User: The target is a malonic semialdehyde reductase from Micrococcaceae: MTTIPADWARAAFSKVFIEARTPTAFLDEPVADAVLREIHDLTRFGPTAFNGQPLRVTYIRRGKRREALAAHLNDRNQDKTVNAPLTAILAMDTAWHEKLAAVFPHSPAVQERFKADRHARWQCGWDNAHLQAGYYLLAARAAGLAAGPMGGFARAGVDREFFPDGSKASFLVVNLGHPAPGAWREPRLPRLGYDEAVEVRE
The starting design is an 81-residue minibinder: MVKETQRSVNNLDILYLSVKDGDRVAEVRLAYDSETGEVIFVQIDVLNPDDPEDRKLKEEAKKKLRELAKERGFTYSEDLL

The predicted pose of the binder on its target:
Amino acid sequence: MTTIPADWARAAFSKVFIEARTPTAFLDEPVADAVLREIHDLTRFGPTAFNGQPLRVTYIRRGKRREALAAHLNDRNQDKTVNAPLTAILAMDTAWHEKLAAVFPHSPAVQERFKADRHARWQCGWDNAHLQAGYYLLAARAAGLAAGPMGGFARAGVDREFFPDGSKASFLVVNLGHPAPGAWREPRLPRLGYDEAVEVRE
Amino acid sequence: MVKETQRSVNNLDILYLSVKDGDRVAEVRLAYDSETGEVIFVQIDVLNPDDPEDRKLKEEAKKKLRELAKERGFTYSEDLL
Repeated sequence: MTTIPADWARAAFSKVFIEARTPTAFLDEPVADAVLREIHDLTRFGPTAFNGQPLRVTYIRRGKRREALAAHLNDRNQDKTVNAPLTAILAMDTAWHEKLAAVFPHSPAVQERFKADRHARWQCGWDNAHLQAGYYLLAARAAGLAAGPMGGFARAGVDREFFPDGSKASFLVVNLGHPAPGAWREPRLPRLGYDEAVEVRE
Repeated sequence: MVKETQRSVNNLDILYLSVKDGDRVAEVRLAYDSETGEVIFVQIDVLNPDDPEDRKLKEEAKKKLRELAKERGFTYSEDLL
């Protein structure tokens, strides 16, 4: 067994949390399939309620389908999405509870609860799909990519075109690629201090 | 224009509504409990949310959604709209 030294761990986290930023531009280099597998292999180990793992990722290559996707985005995001090396649609599996027999087998009652309670099913799936999106973005950074998430898009349009059976409810579109030199020209925006975001109570 | 999902899993259905004005569109994604008729989730999107004409279309989409809900007997919290 190997213990990871604290300074190695801090350096690795610095690259992912502190040094990595949303890029203004990407290199034209395509994203290799092995990288996409690595992102999933990291993402799936992030905790979710009932190990439910409701996030689904659909990658859209350059071409007519990418142009169709971009047309659903806010105008200012369309051109950069058409030109991105890779784009991902992040969505909630609208029937994520059906996999609970496989991923949470010791308590079948949980799956039955989510069959019967559609409000709880949607809310739990929605919250945990967004939780996994955070893991996904960090996993992409850890795999050497820059990631540009976008929330400004017409979700129903995307779902009708890419998920017409209603199996997925999209919530985030992410451009992915290797960052171009000079992609981070402006100073980073301010972050809240500890006392602004954290309190400890007894 | 109204499109419904071809799949309902344990009585959760999704309905899509597009409200158009020329080249502008407001897109609605509505999830409902098909057993009870209760609306669970609503998302209304426009492509340019800062544009006054898109904001106007978004309000028209809310009105059409209320009309559709009445027509189909859907129930919903006003907080969803």
Where does it sit?

Reply: Its four strands and their loops lie across target helices bearing H72, H97, R118 to W126, and R155 to R160, and reach the loop around G166. All structures and outcomes here are computed, and none has experimental support. Each trial is compared with the reference, the best design so far. Substitutions are always in the binder, and the contact partners named belong to the target.

User: Trial 1 is N10V/E27D. Loop residue N10 hydrogen-bonds to H97, while E27 in strand 3 forms a salt bridge with R160. What happens?

Reply: It is a large predicted loss, with no reliable pose. Valine lacks a hydrogen-bonding side chain and aspartate may fall short of R160, so either could be responsible.

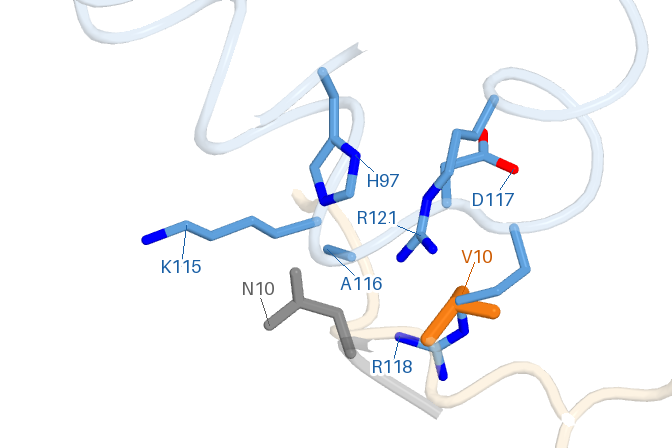
N10V overlaid on the reference pose near H97, K115, R118 and R121, with the old side chain gray, the new orange and target residues blue. Each close-up shows one of several predicted models, with close polar atoms joined by dashes; the description keeps to bonds found in a majority of the models.

User: What about R29L/I40A/F41L/V46I? R29 in strand 3 pairs with D159, I40 and F41 in strand 4 rest on W122, and V46 grazes N74.

Reply: The calculation strongly disfavors it and cannot place the binder confidently. Losing a salt bridge while shrinking two hydrophobic side chains plausibly removes too much support.

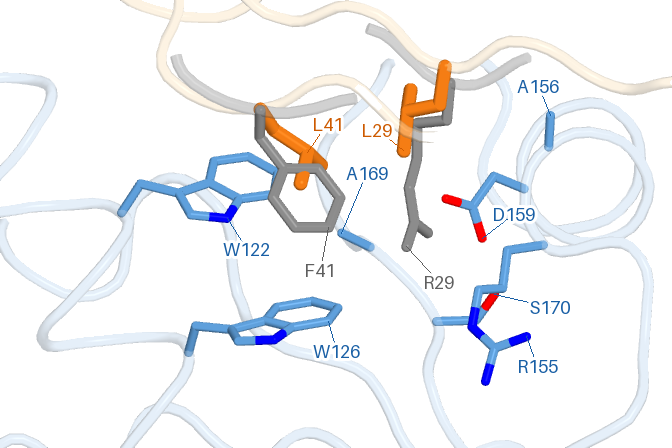
R29L and F41L overlaid on the reference pose, with target W122, W126, R155 and D159.

User: In T5L/Q43T, T5 in strand 1 starts against D165 and G166, and Q43 in strand 4 against R155. How does it fare?

Reply: It is predicted to be neutral, so the reference stays. L5 makes no lasting contact, while T43 still meets R155. Neither original side chain seems essential.

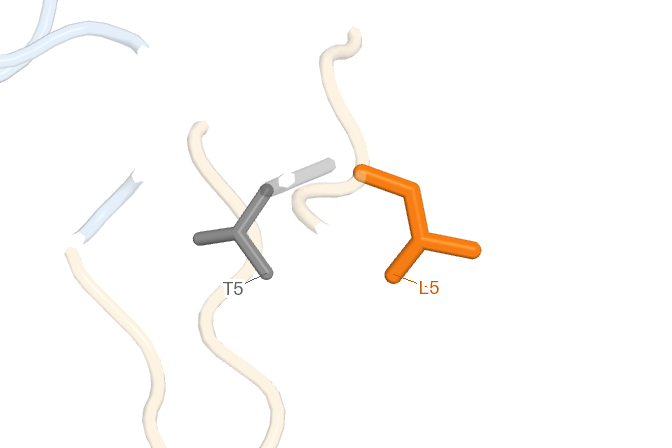
T5L with the old binder overlaid on the new pose, and no target residue close enough to draw.

User: And E38F/F41W? Loop residue E38 brushes H119, and F41 lies on W122 and W126.

Reply: That is inferior by the score. F38 finds no stable partner, and W41 touches the same tryptophans as before. The larger rings bring no new partners, but the contacts do not explain the decline.

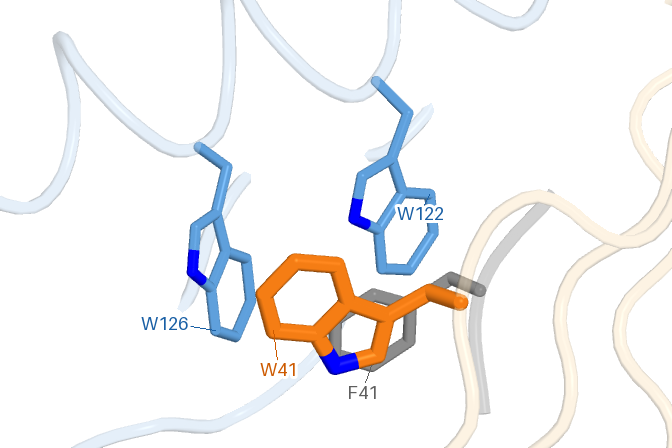
F41W beside target W122 and W126.

User: Trial 5 is Q6N/I14L/D33E/L47Q. Q6 skims D165, I14 in strand 2 touches G166, D33 in strand 3 pairs with R118, and loop residue L47 leans on H72.

Reply: The result is computed to be very unfavorable, with no dependable pose. Polar glutamine may suit H72 less than leucine does, though the subtler substitutions could also matter.

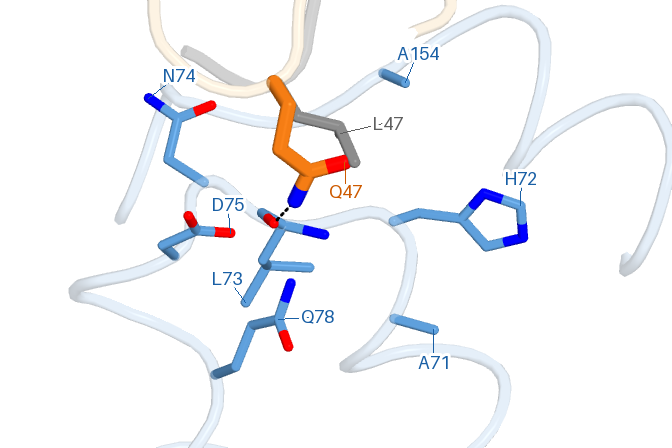
L47Q near target H72, N74 and D75.

User: What of V9L/N10E/L12V? V9 ends strand 1 against A95 and E98, N10 bonds to H97, and L12 in strand 2 covers R118 and W122.

Reply: It is far inferior by the score, and its placement is uncertain. Leucine may fit poorly at position 9, or valine may be too short at 12, but no substitution is isolated.

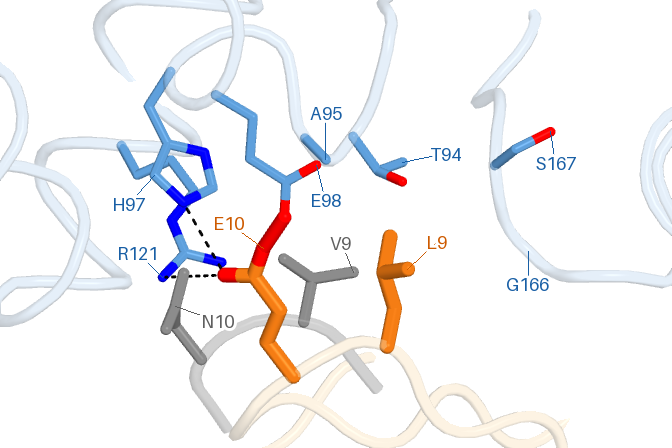
V9L and N10E near target A95, H97, E98 and R121.

User: Next is N10A/R29A/F41H/Q43T. N10 engages H97, R29 holds D159 and the S170 backbone, F41 spans both tryptophans, and Q43 meets R155.

Reply: This is predicted to be deleterious. A10 only grazes the target, A29 touches just A156, and H41 hydrogen-bonds to W122 but leaves W126. T43 keeps R155. Binder N11 gains hydrogen bonds, which apparently cannot offset the lost contacts.

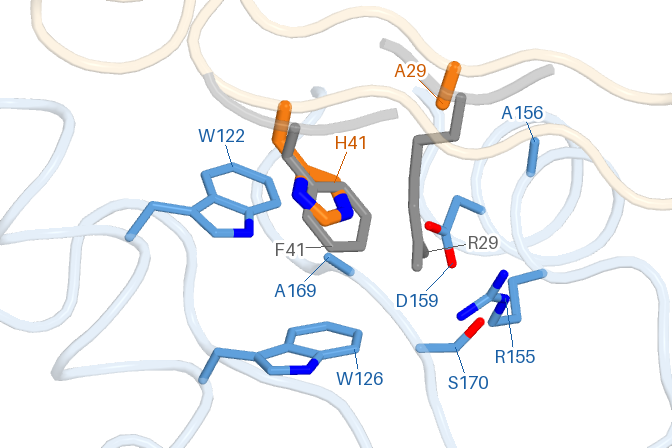
R29A and F41H with target W122, W126, A156 and D159.

User: How about N11G/A31V/N48K? Loop residue N11 rests on R118, A31 in strand 3 touches W122, and loop residue N48 hydrogen-bonds to D75.

Reply: It is a predicted gain and becomes the reference. K48 forms a salt bridge with D75, and binder L47 adds a backbone hydrogen bond to that aspartate. V31 stays on W122, while G11 scarcely reaches R118. Charge pairing and a fuller hydrophobic side chain may both help, although the credit cannot be divided.

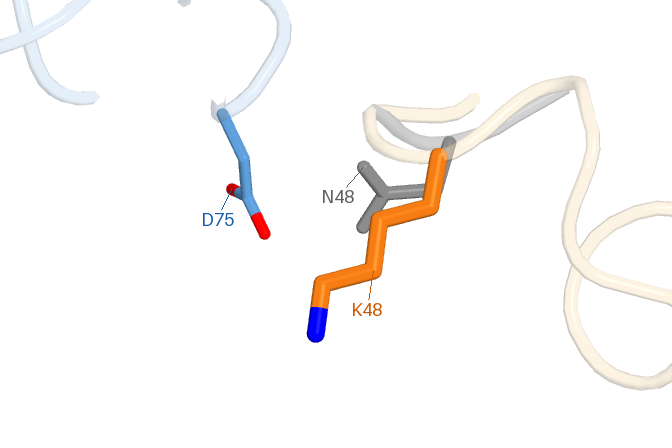
N48K beside target D75.

User: Trial 9 is L17Y/R29K/F41H. L17 in strand 2 has no regular partner, R29 bonds to D159 and S170, and F41 covers the tryptophans.

Reply: The calculation disfavors it heavily. Y17 makes no steady contact, and H41 touches both tryptophans. K29 keeps the D159 salt bridge but bonds to the backbone of K168 instead of S170, and binder R7 loses P164 and G166. Preserving the charge at 29 may be insufficient, or histidine may be too polar at 41.

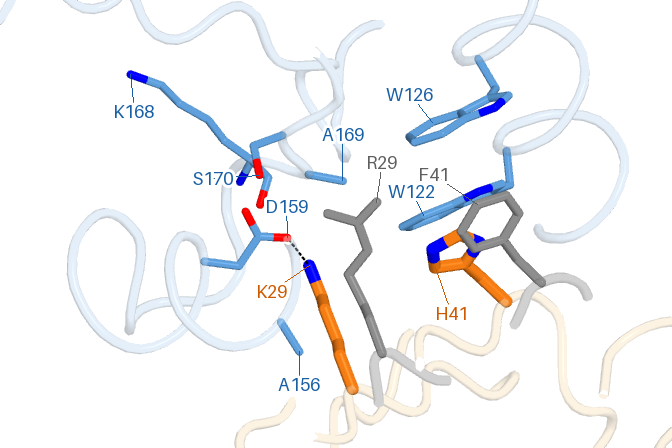
R29K and F41H with target W122, W126, D159 and K168.

User: And L17E/R29M/I40R? L17 makes no lasting contact, R29 pairs with D159, and I40 sits against R118, H119 and W122.

Reply: A large loss is predicted, without a trustworthy pose. Methionine cannot form the salt bridge, and arginine at 40 could repel R118.

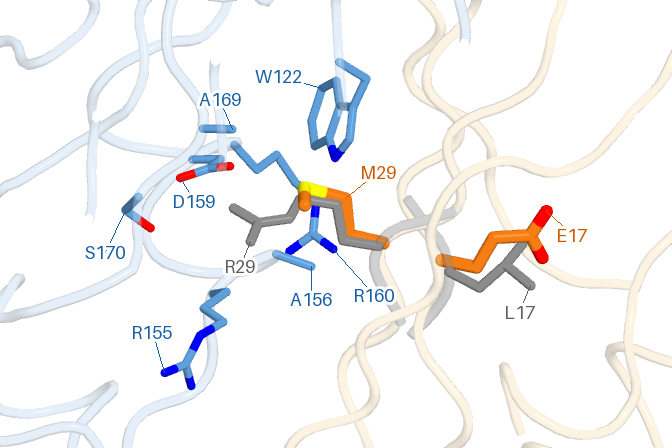
R29M and L17E overlaid on the reference pose near target R155, D159 and S170.

User: Consider R7Q/I14A/D33Y/D45R. R7 in strand 1 bonds to the P164 backbone, I14 now grazes T94 and G166, D33 touches R118, and D45 in strand 4 pairs with R155.

Reply: It is computed to be highly unfavorable, and no clear pose emerges. Both acids facing target arginines disappear, and R45 would likely repel R155, though the other substitutions may contribute.

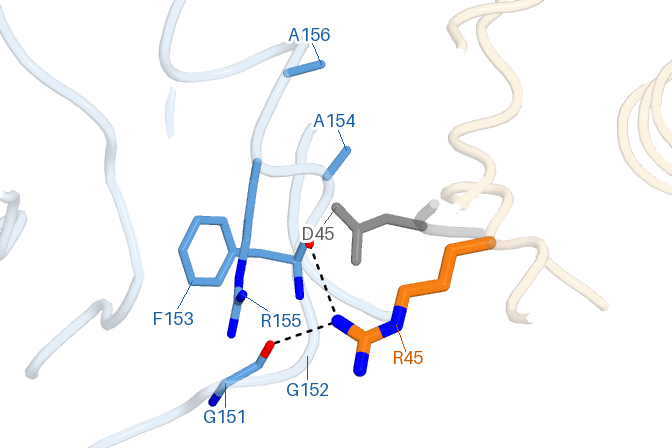
D45R near target F153, A154 and R155.

User: What does I40K/F41W do? Both original residues lie on W122, with I40 also against R118 and F41 against W126.

Reply: It is predicted to be strongly deleterious, with the pose unresolved. F41W retains a pose in trial 4, so suspicion falls on lysine beside positively charged R118, although the reference differs.

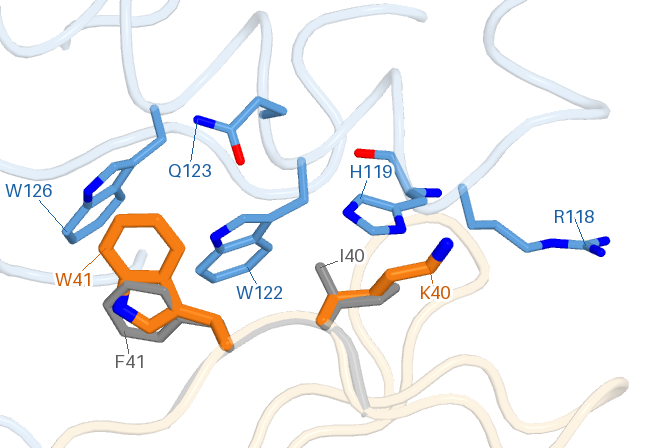
F41W and I40K overlaid on the reference pose, with target R118, H119, W122 and W126.

User: Trial 13 is E27Q/Q43M/L47T. E27 pairs with R160, Q43 touches R155, and L47 meets H72 and the D75 backbone.

Reply: By the score it is much inferior, and the binder has no convincing placement. Glutamine gives up the charge that complements R160, and threonine offers H72 less hydrophobic surface. Methionine's part is unclear.

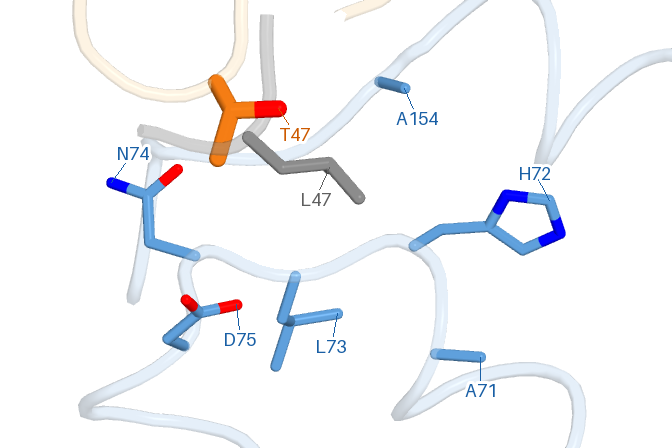
L47T near target H72, N74 and D75.

User: What about V9I/N10E? In this reference V9 touches G166, while N10 rests on H97 and hydrogen-bonds to E98 and, through its backbone, R121.

Reply: The calculation favors it, making it the new reference. I9 reaches T94 and A95 as well as G166, and its backbone bonds to R121. E10 hydrogen-bonds to H97 despite the like charge of E98 nearby. Isoleucine may fill this spot better while keeping valine's branching. Since N10E also appears in trial 6, its effect may depend on its neighbors, or V9L or L12V may account for that loss.

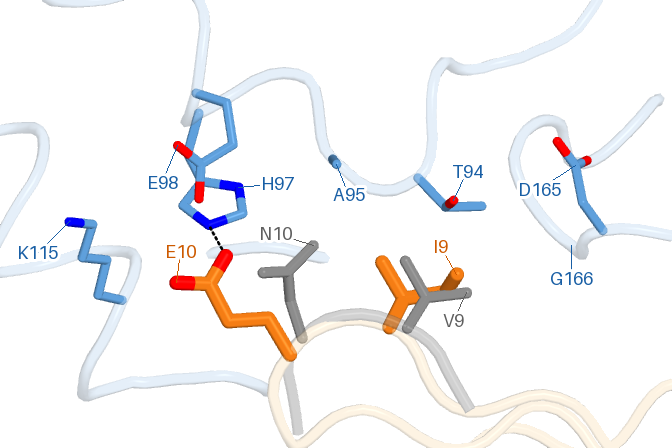
N10E and V9I with target T94, A95, H97, E98 and G166.

User: Then G11A/I40F/F41L/P49R? G11 skims R118, I40 and F41 cover the W122 patch, and loop residue P49 brushes target N74.

Reply: That is a steep predicted loss. A11 touches R118 and F40 keeps isoleucine's partners, but L41 holds only W126 and R49 finds no steady contact. Binder I9 also loses A95 and G166. Altered packing over the tryptophans may shift the sheet.

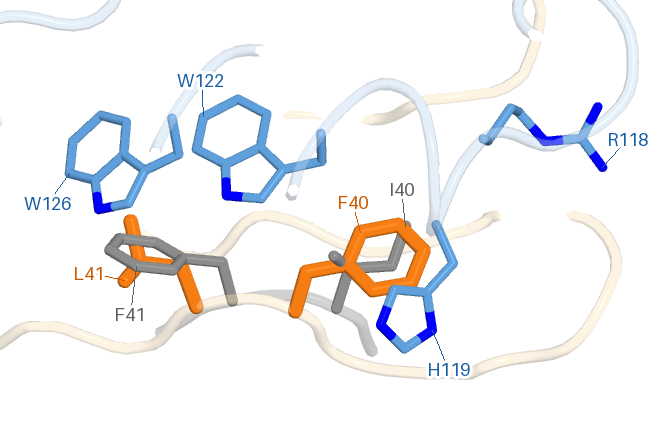
I40F and F41L with target R118, H119, W122 and W126.

User: How does R29E/I40Q/F41W/D45Y fare? R29 pairs with D159, D45 with R155, and I40 and F41 lie on W122.

Reply: It is strongly disfavored by the calculation, with no credible pose. E29 would face another acid and Y45 cannot form a salt bridge, so lost charge complementarity is a likely cause.

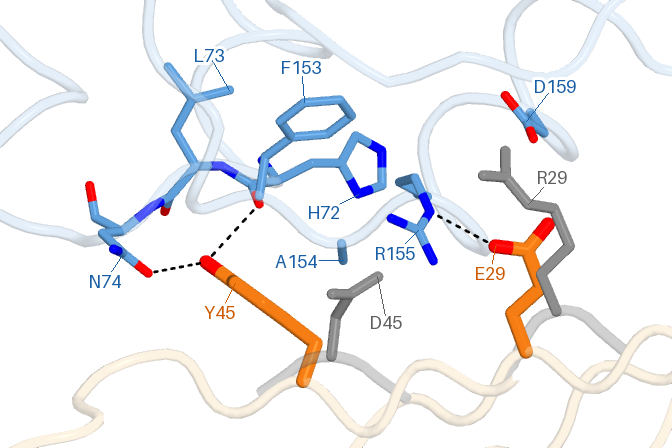
D45Y and R29E near target F153, R155 and D159.

User: Trial 17 is L15I/V25R/Q43T/F74L. Q43 touches R155, while binder L15 in strand 2, V25 in strand 3 and F74 in a loop have no regular target contact.

Reply: It is superior by the score and is carried forward. R25 hydrogen-bonds to H72 and the A71 backbone, despite lying near R160. T43 keeps R155, and binder I15 and L74 remain without steady partners. I9 gains S167 but loses T94, A95 and R121. Arginine's reach is a plausible explanation, though it is not tested alone.

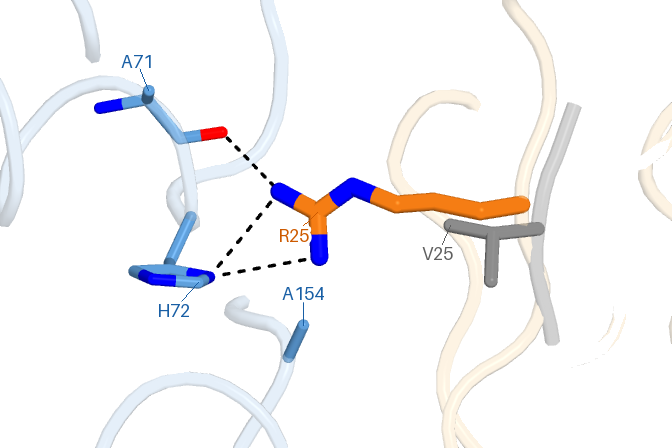
V25R with target A71, H72 and A154.

User: Which design is best overall?

Reply: The trial 17 design is far superior to the start by the score, with a confidently predicted interface. It carries V9I/N10E/N11G/L15I/V25R/A31V/Q43T/N48K/F74L.
Its sequence is: MVKETQRSIEGLDIIYLSVKDGDRRAEVRLVYDSETGEVIFVTIDVLKPDDPEDRKLKEEAKKKLRELAKERGLTYSEDLL

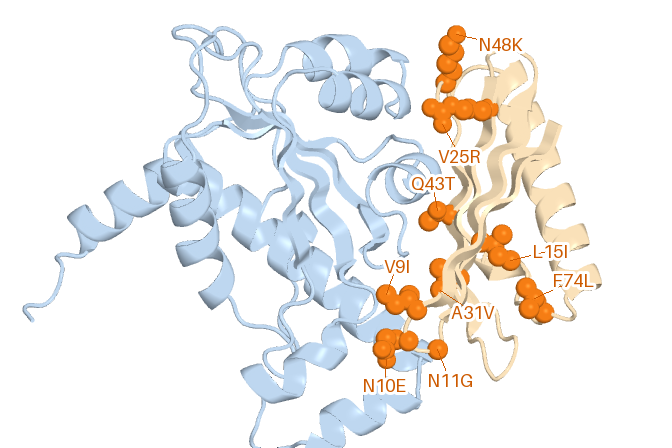
The final complex, with the target pale blue, the binder pale orange and side chains that differ from the start as orange spheres.

User: What does this target want from a binder?

Reply: The predictions favor a hydrophobic patch flanked by matched charges. Binder L12, V31, I40 and F41 cover target W122, with F41 extending to W126. Acids at binder 27, 33, 35 and 45 face target R160, R118 and R155, while binder R29 and K48 pair with target D159 and D75.

At the edges, they favor I9 near target G166, E10 beside H97, R7 reaching the P164 backbone, and R25 and L47 at H72. Position 43 accepts glutamine or threonine.

They disfavor designs that remove or reverse those salt bridges, put a positive charge at 40, or replace F41. Every trial combines substitutions, so these preferences for individual positions remain inferences.